Researcher: The target is a DUF411 domain-containing protein from Alphaproteobacteria.

Target sequence: MQIDRRAVLVAIGAAVAIGGRGRAEDKPLVTVYKDPSCDCCDAWIGHIEGAGFPTKVVQTAGMSELKFNLRVPYTVRACHTAIVADYLVEGHVPAEAIVRLLAEKPVLKGGLAVPGMPVGSPGMEMPGTAPEEYDVLLFGDGEPRRFMRFRGGERI

Starting minibinder: GEYEDDYDPELVEMIFLSLRRYLRKNRLGRHLSDKRLRRFIYEGMEKHGYNARKVMHYAIQEVKARQ

Here is the predicted structure of the unmutated complex.
Amino acid sequence: MQIDRRAVLVAIGAAVAIGGRGRAEDKPLVTVYKDPSCDCCDAWIGHIEGAGFPTKVVQTAGMSELKFNLRVPYTVRACHTAIVADYLVEGHVPAEAIVRLLAEKPVLKGGLAVPGMPVGSPGMEMPGTAPEEYDVLLFGDGEPRRFMRFRGGERI
Amino acid sequence: GEYEDDYDPELVEMIFLSLRRYLRKNRLGRHLSDKRLRRFIYEGMEKHGYNARKVMHYAIQEVKARQ
Repeated sequence: MQIDRRAVLVAIGAAVAIGGRGRAEDKPLVTVYKDPSCDCCDAWIGHIEGAGFPTKVVQTAGMSELKFNLRVPYTVRACHTAIVADYLVEGHVPAEAIVRLLAEKPVLKGGLAVPGMPVGSPGMEMPGTAPEEYDVLLFGDGEPRRFMRFRGGERI
Repeated sequence: GEYEDDYDPELVEMIFLSLRRYLRKNRLGRHLSDKRLRRFIYEGMEKHGYNARKVMHYAIQEVKARQ
């Protein structure tokens, strides 16, 4: 009685485990375009990496020209621009919003934006300074519209 | 002449609008003109370059010192 029923159970268990290969640990690359001196962009990258996204950083001095060429609307512009799975991610967008975007996969030529630099957004934390409420906007199909809302790093 | 285009004026304007929004929401700097707020931003940029967080933090502190 060496290994009869355990071999069968192991085989069935292995077949079930095959279905796990689509796990979220294979998050897409986030390519981040930033000015070399942008420390808050670096802090934002840290938040994105902490959520499990691999990152690639491309430093450029011509951020305004880049945003024009990528067709980032003036009304949603921020300090840095990223690309993930063919979506644009403009500014200090929380990782949770990016995860939701990638799950919903809207058909558009744009992405998510946090306009400006709201105090307390990921990478804009200022100790002793109250965090702001701000919208994460979806853009690239008509007028930008609210996708999610945050206070600092917390969804509300 | 293109020397005035050595920086990203849209980034400067974004910092200003973000600062003004923050100050209004927190009832800070009501007696300070937009010209004065922009001066704080340029002073912050002289110290911190294009680091928007440090520039905004600098400007917020300058406003708080004048409350």

Modeller: All structures and binding changes here are computed predictions, not lab measurements.

Researcher: Tyr22 in the binder's first helix rests against target Val119, Thr129 and Glu132 and hydrogen-bonds to the Ala130 backbone. Tyr22Gln would impair predicted recognition. True?

Modeller: Not true; predicted recognition stays about steady. Glutamine keeps only the Val119 and Thr129 contacts, while binder Arg53 gains a bond to the target's Glu125 backbone, perhaps compensating. The starting design remains the reference.

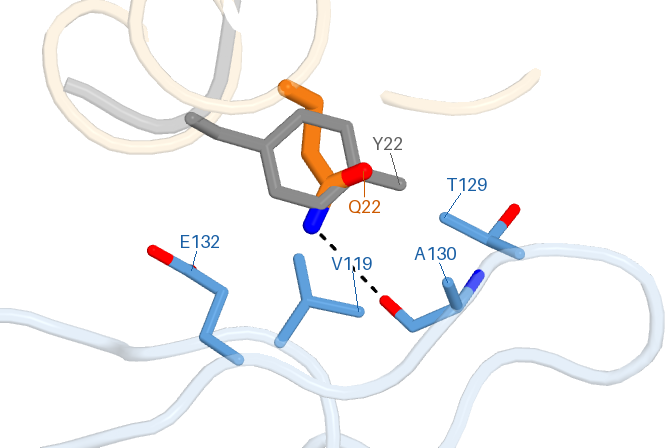
Tyr22Gln beside target Val119, Thr129, Ala130 and Glu132, with the old side chain gray, the new one orange and target residues blue. These views use one predicted model apiece and draw its polar contacts as dashes; the text goes by what most predictions agree on, which may be fewer bonds.

Researcher: Ala52, in the binder's third helix, sits against target Met117. Would you expect Ala52Thr to loosen the hold?

Modeller: No, the predicted hold is essentially unchanged. Threonine only grazes target Cys38, Cys40 and Met117, apparently adding nothing useful. Ala52 stays.

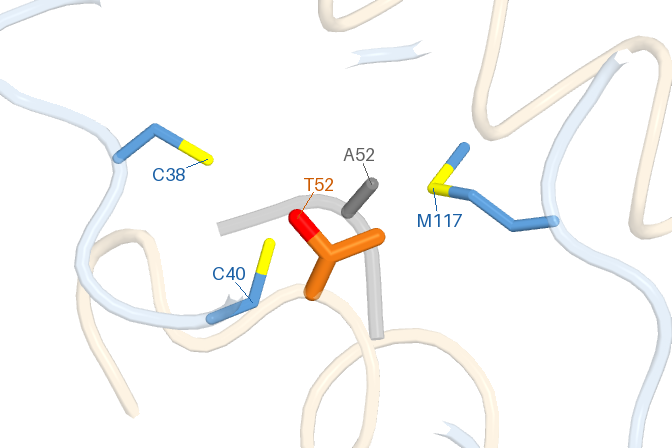
Ala52Thr with target Cys38, Cys40 and Met117.

Researcher: Binder loop residue Asn51 hydrogen-bonds to target Asp39, and Arg53 in the third helix lies against target Cys40, Met124 and Met126. Does Asn51Tyr+Arg53Trp make the binder stickier?

Modeller: No, it is modelled as less sticky. Tyrosine touches Asp39 without the hydrogen bond, and tryptophan trades Cys40 for target Pro127. Either ring could be responsible, and neither is kept.

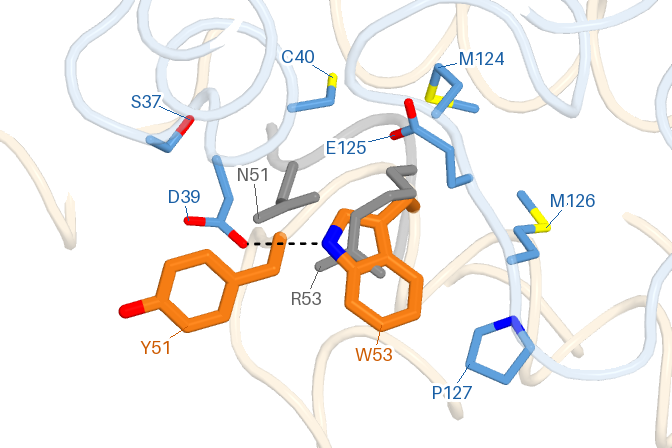
Asn51Tyr+Arg53Trp near target Asp39, Cys40, Met124, Met126 and Pro127.

Researcher: Ser18, in the binder's first helix, hydrogen-bonds to the target's Met117 backbone. Is Ser18Ile a predicted improvement or regression?

Modeller: A regression in predicted binding. Isoleucine touches Met117 but cannot make that side-chain bond, which suggests this spot needs a polar partner.

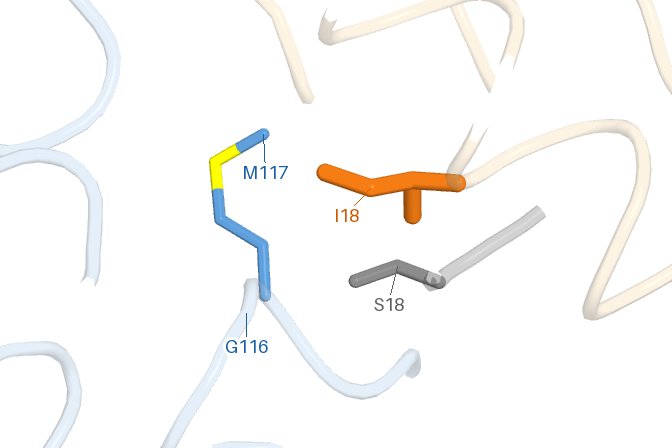
Ser18Ile with target Gly116 and Met117.

Researcher: Back to binder Asn51 and its bond to target Asp39. With Asn51Asp, does the binder become less sticky?

Modeller: No, it is predicted to become stickier, and this candidate becomes the reference. The contacts don't explain why: aspartate loses the bond and puts negative charge beside Asp39. Binder Tyr50 gains contact with target Ser37, but it also does so in candidates that bring no gain.

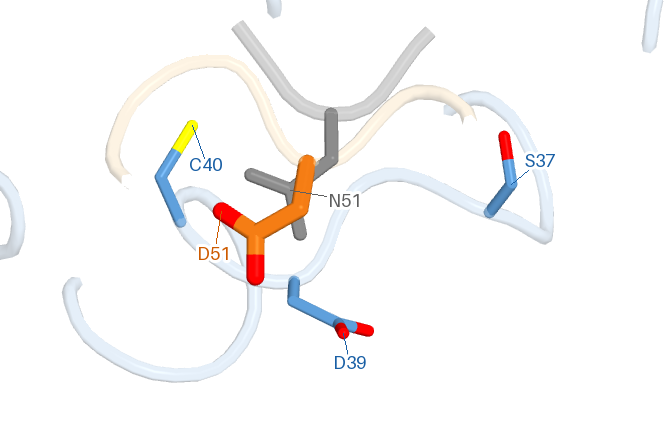
Asn51Asp near target Ser37, Asp39 and Cys40.

Researcher: Binder Arg53 now lies against target Met124 and Met126. Could Arg53Ala give a tighter hold?

Modeller: No, the computed hold stays similar. Alanine still reaches both methionines, so the long side chain seems dispensable in this reference. The mutation isn't adopted.

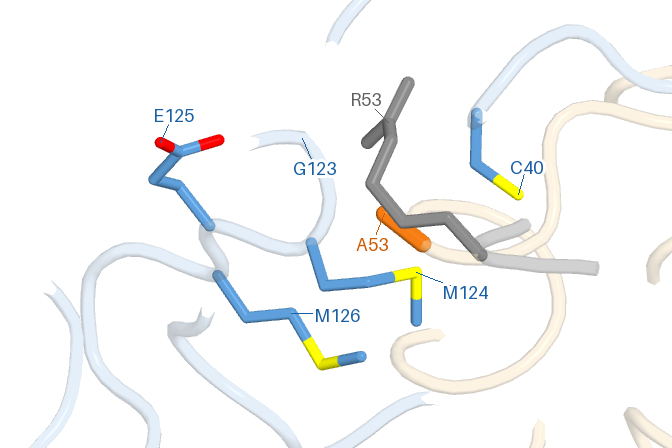
Arg53Ala with target Met124, Glu125 and Met126.

Researcher: In the binder's first helix, Glu10 hydrogen-bonds to target Ser64, and Arg21 forms a salt bridge with target Glu132. Glu10Arg+Arg21Leu would impair predicted recognition. True?

Modeller: True, predicted recognition is severely impaired. Arg10 only brushes target Ala61 and Ser64, and Leu21 hardly reaches Glu132. Two polar links vanish together, so their shares of the loss are unclear.

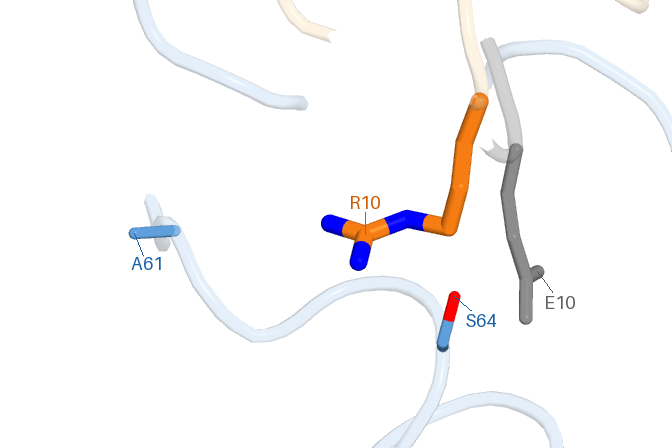
Glu10Arg with target Ala61 and Ser64.

Researcher: Would you expect Glu10Phe+Ile60Gly to loosen the hold? Binder Glu10 has that Ser64 bond, while Ile60 in the third helix skims target Val119, Met126 and Thr129.

Modeller: Yes, the predicted hold loosens. Phenylalanine gives up the bond to lie against target Met63, Lys67 and Cys79, and glycine makes no lasting contact. Glycine also tends to destabilize helices, but either mutation could be the cause.

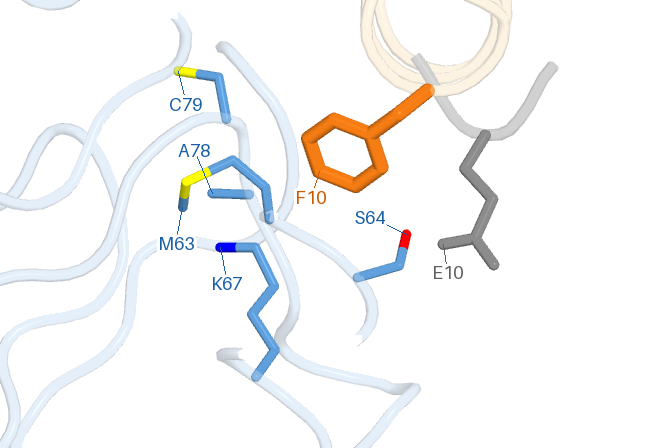
Glu10Phe among target Met63, Ser64, Lys67 and Cys79.

Researcher: Binder Ala52 touches target Met117, and Arg53 touches target Met124 and Met126. Does Ala52Leu+Arg53Ala make the binder stickier?

Modeller: No, less sticky by prediction. Leucine adds contact with target Cys40, while Ala53 keeps only Met124. Since Arg53Ala alone is neutral in this reference, leucine's bulk is the likelier problem, alone or in combination.

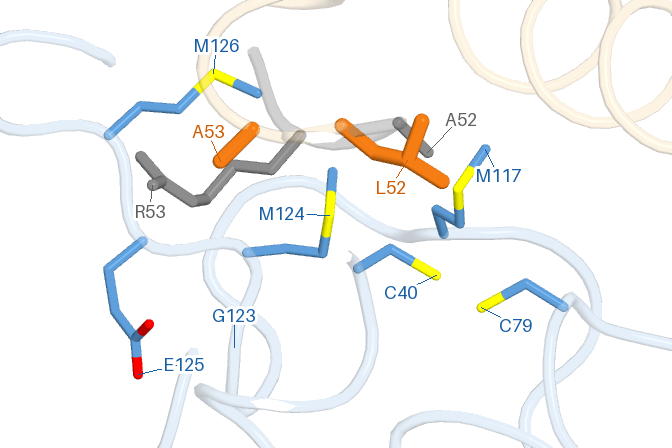
Ala52Leu+Arg53Ala near target Cys40, Met117, Met124 and Met126.

Researcher: Binder Ser18 bonds to the target's Met117 backbone, and binder Tyr50, in the loop, leans on target Ser37. Is Ser18Asn+Tyr50Asp a predicted improvement or regression?

Modeller: An improvement in predicted binding, making this the reference, with Asn51Asp retained. Asparagine keeps the backbone bond and also nestles against target Gly116 and Met117. Asp50 still touches Ser37, and binder Ile60 settles onto target Thr129. Asparagine's closer fit may help, though this pair can't separate the two mutations.

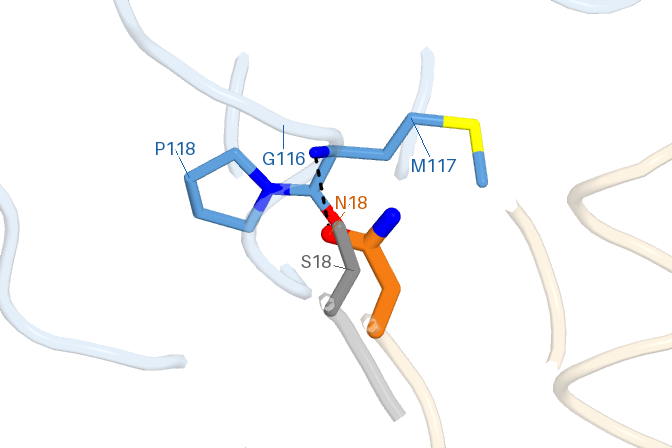
Ser18Asn with target Gly116, Met117 and Pro118.

Researcher: Binder Asp50 touches target Ser37. His57, in the third helix, rests on target Met126 and bonds to Thr129. With Asp50Glu+His57Arg, does the binder become less sticky?

Modeller: Yes, it is predicted to be less sticky. Glutamate only grazes target Ser37 and Asp39. Arginine keeps Met126 but bonds to the target's Pro127 backbone instead of Thr129. Either longer side chain may fit less well.

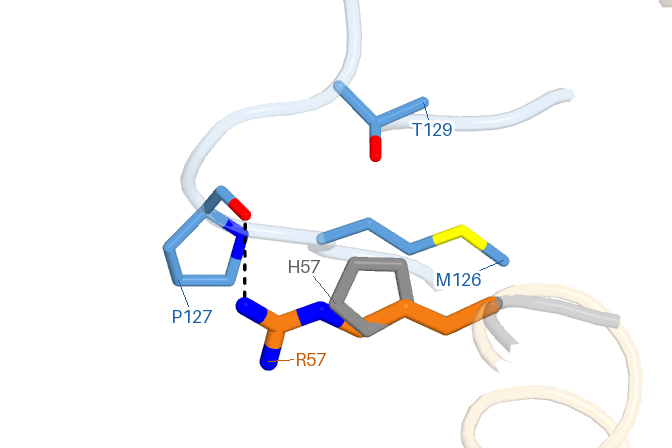
His57Arg with target Met126, Pro127 and Thr129.

Researcher: In this reference, binder Arg53 touches target Met124 and Met126 and also bonds to the Glu125 backbone. Could Arg53Tyr give a tighter hold?

Modeller: No, the modelled hold is far looser. Tyrosine retains both methionine contacts and a bond to that backbone, so the contacts don't account for it. A rigid ring may suit this site poorly.

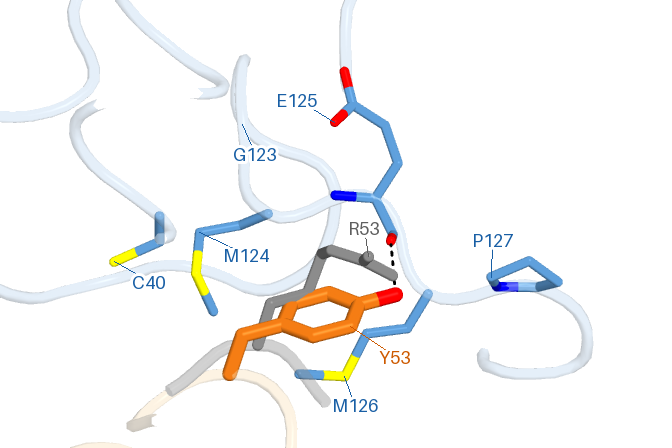
Arg53Tyr with target Met124, Glu125 and Met126.

Researcher: Binder Asn18 fits against target Gly116 and Met117 and bonds to the latter's backbone. Asn18Ser would impair predicted recognition. True?

Modeller: True, predicted recognition suffers. Serine keeps the bond but loses the packing, and binder Ile60 leaves target Thr129. This reversal isolates Asn18 as a contributor, probably because it both bonds and fills space.

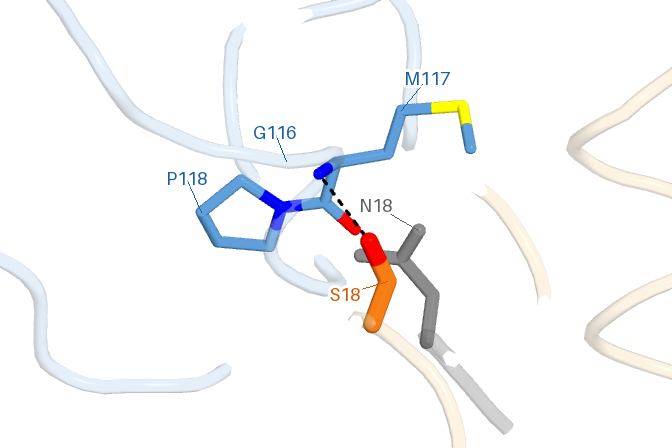
Asn18Ser with target Gly116, Met117 and Pro118.

Researcher: Binder Tyr22 still contacts target Val119, Thr129 and Glu132 and bonds to the Ala130 backbone. Would you expect Tyr22Phe to loosen the hold?

Modeller: Yes, it loosens in the prediction. The ring keeps its contacts, but the hydroxyl and its bond are gone. Glutamine loses that bond without penalty in the starting design, so its value may depend on context, or a polar tip may be what matters.

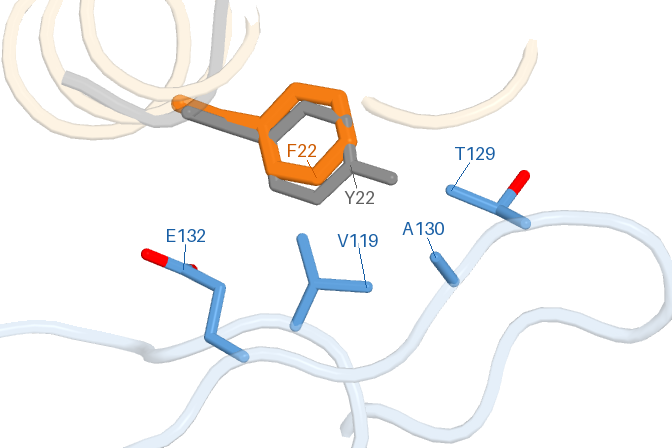
Tyr22Phe with target Val119, Thr129, Ala130 and Glu132.

Researcher: Binder Arg21 pairs with target Glu132, and binder Asp51 touches target Asp39. Does Arg21Phe+Asp51His make the binder stickier?

Modeller: No, it is predicted to be much less sticky. The binder shifts, with Phe21 against target Pro115 and Gly116, His51 scarcely reaching Asp39, and Tyr22 losing most of its contacts. Both candidates that remove Arg21 fare very poorly, hinting that its salt bridge is an anchor, but each carries a second mutation.

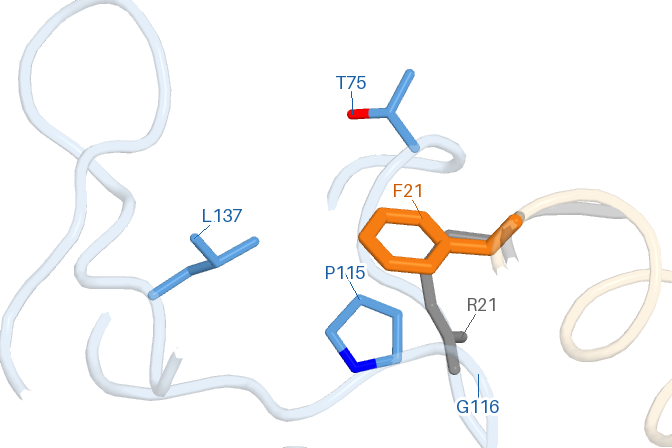
Arg21Phe near target Pro115 and Gly116, with the old binder laid onto the new pose.

Researcher: Gln61, in the binder's third helix, just brushes target Thr129. Is Gln61His a predicted improvement or regression?

Modeller: Neither; predicted binding is on par. Histidine makes no persistent contact, so the position seems peripheral. The reference stands.

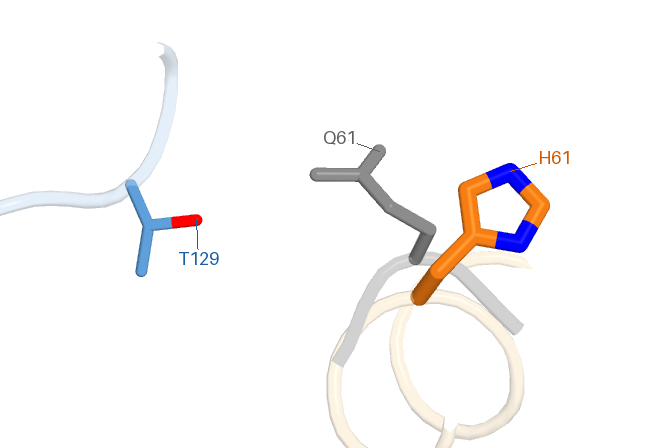
Gln61His near target Thr129.

Researcher: Consider binder Arg53 again, touching target Met124 and Met126 and bonded to the Glu125 backbone. With Arg53Leu, does the binder become less sticky?

Modeller: Yes, it is computed to be less sticky. Leucine touches both methionines but cannot hydrogen-bond. Given tyrosine's result, a bond alone seems insufficient; arginine's flexibility or charge may also count here.

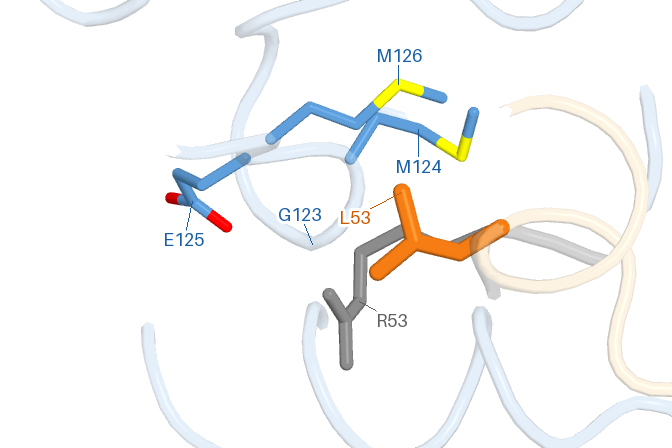
Arg53Leu with target Met124, Glu125 and Met126.

Researcher: Binder His57 rests on target Met126 and bonds to Thr129, while Lys64, further along the helix, skims target Gly128 and Thr129. Could His57Leu+Lys64Ser give a tighter hold?

Modeller: No, a looser predicted hold. Leucine keeps only Met126, and serine has no stable contact. The lost Thr129 bond is a plausible cause, though neither mutation is isolated.

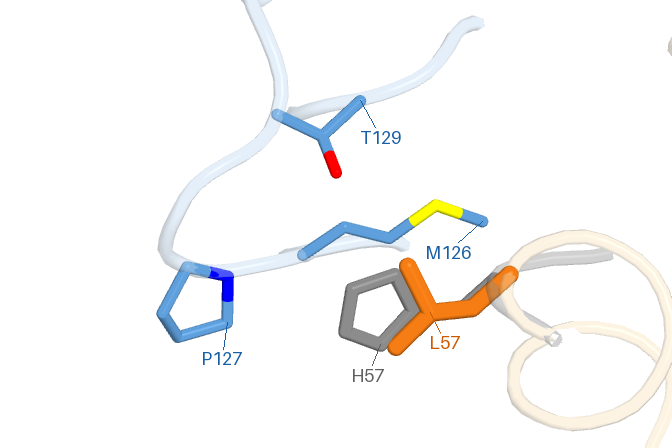
His57Leu with target Met126, Pro127 and Thr129.

Researcher: Binder Asn18 engages target Gly116 and Met117, and binder Arg53 spans target Met124 to Met126. Asn18Ser+Arg53Ala would impair predicted recognition. True?

Modeller: True, predicted recognition drops sharply. Serine keeps just its backbone bond, and alanine touches only Met124. The loss exceeds that of Asn18Ser alone, suggesting Arg53 matters here, although it is dispensable in an earlier reference that lacks its Glu125 bond.

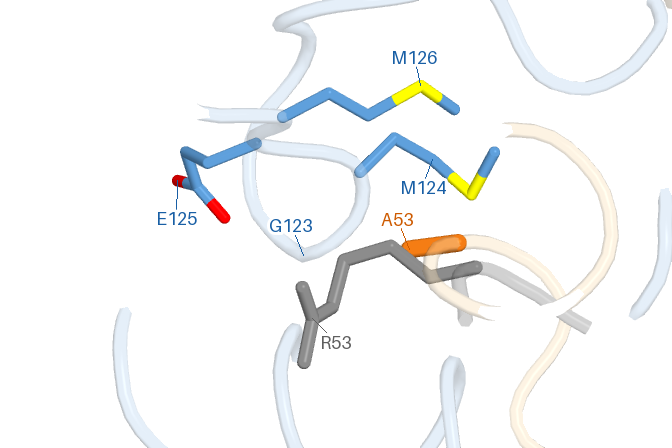
Arg53Ala with target Met124, Glu125 and Met126.

Researcher: Which design is best overall?

Modeller: The one carrying Ser18Asn+Tyr50Asp+Asn51Asp. It is predicted to bind far better than the start, with a confidently modelled interface.

Final sequence: GEYEDDYDPELVEMIFLNLRRYLRKNRLGRHLSDKRLRRFIYEGMEKHGDDARKVMHYAIQEVKARQ

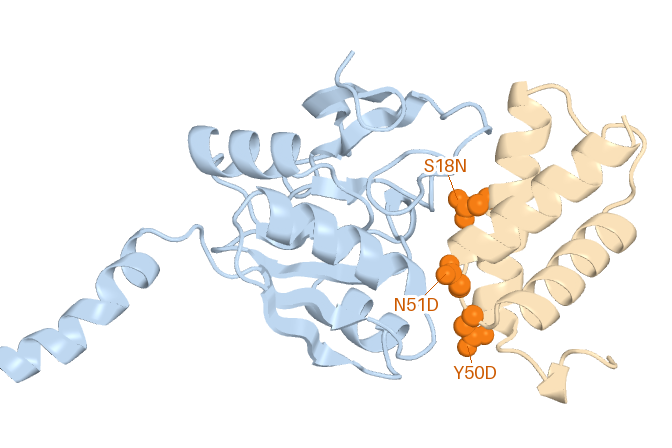
The final complex, with the target pale blue, the binder pale orange and side chains that differ from the start as orange spheres.

Researcher: What does this target want from a binder?

Modeller: The predictions favor two helices meeting the target's methionine-rich loop from Gly116 to Glu132, combining packing with hydrogen bonds to its backbone. On the binder's first helix, that means Met14 against target Cys79 and Met117, Asn18 at the Met117 backbone, and Tyr22 with its hydroxyl at Ala130. A positive residue at 21, facing Glu132, probably helps too.

On the third helix, they favor a small residue at 52, flexible Arg53 along target Met124 to Met126, and probably His57 bonded to Thr129. The binder's loop does best with aspartates at 50 and 51, although only the second is shown to help by itself, for unclear reasons.

They disfavor rings at 53, probably bulk at 52, and purely hydrophobic replacements at 18, 22 or 53, even when these preserve or add packing.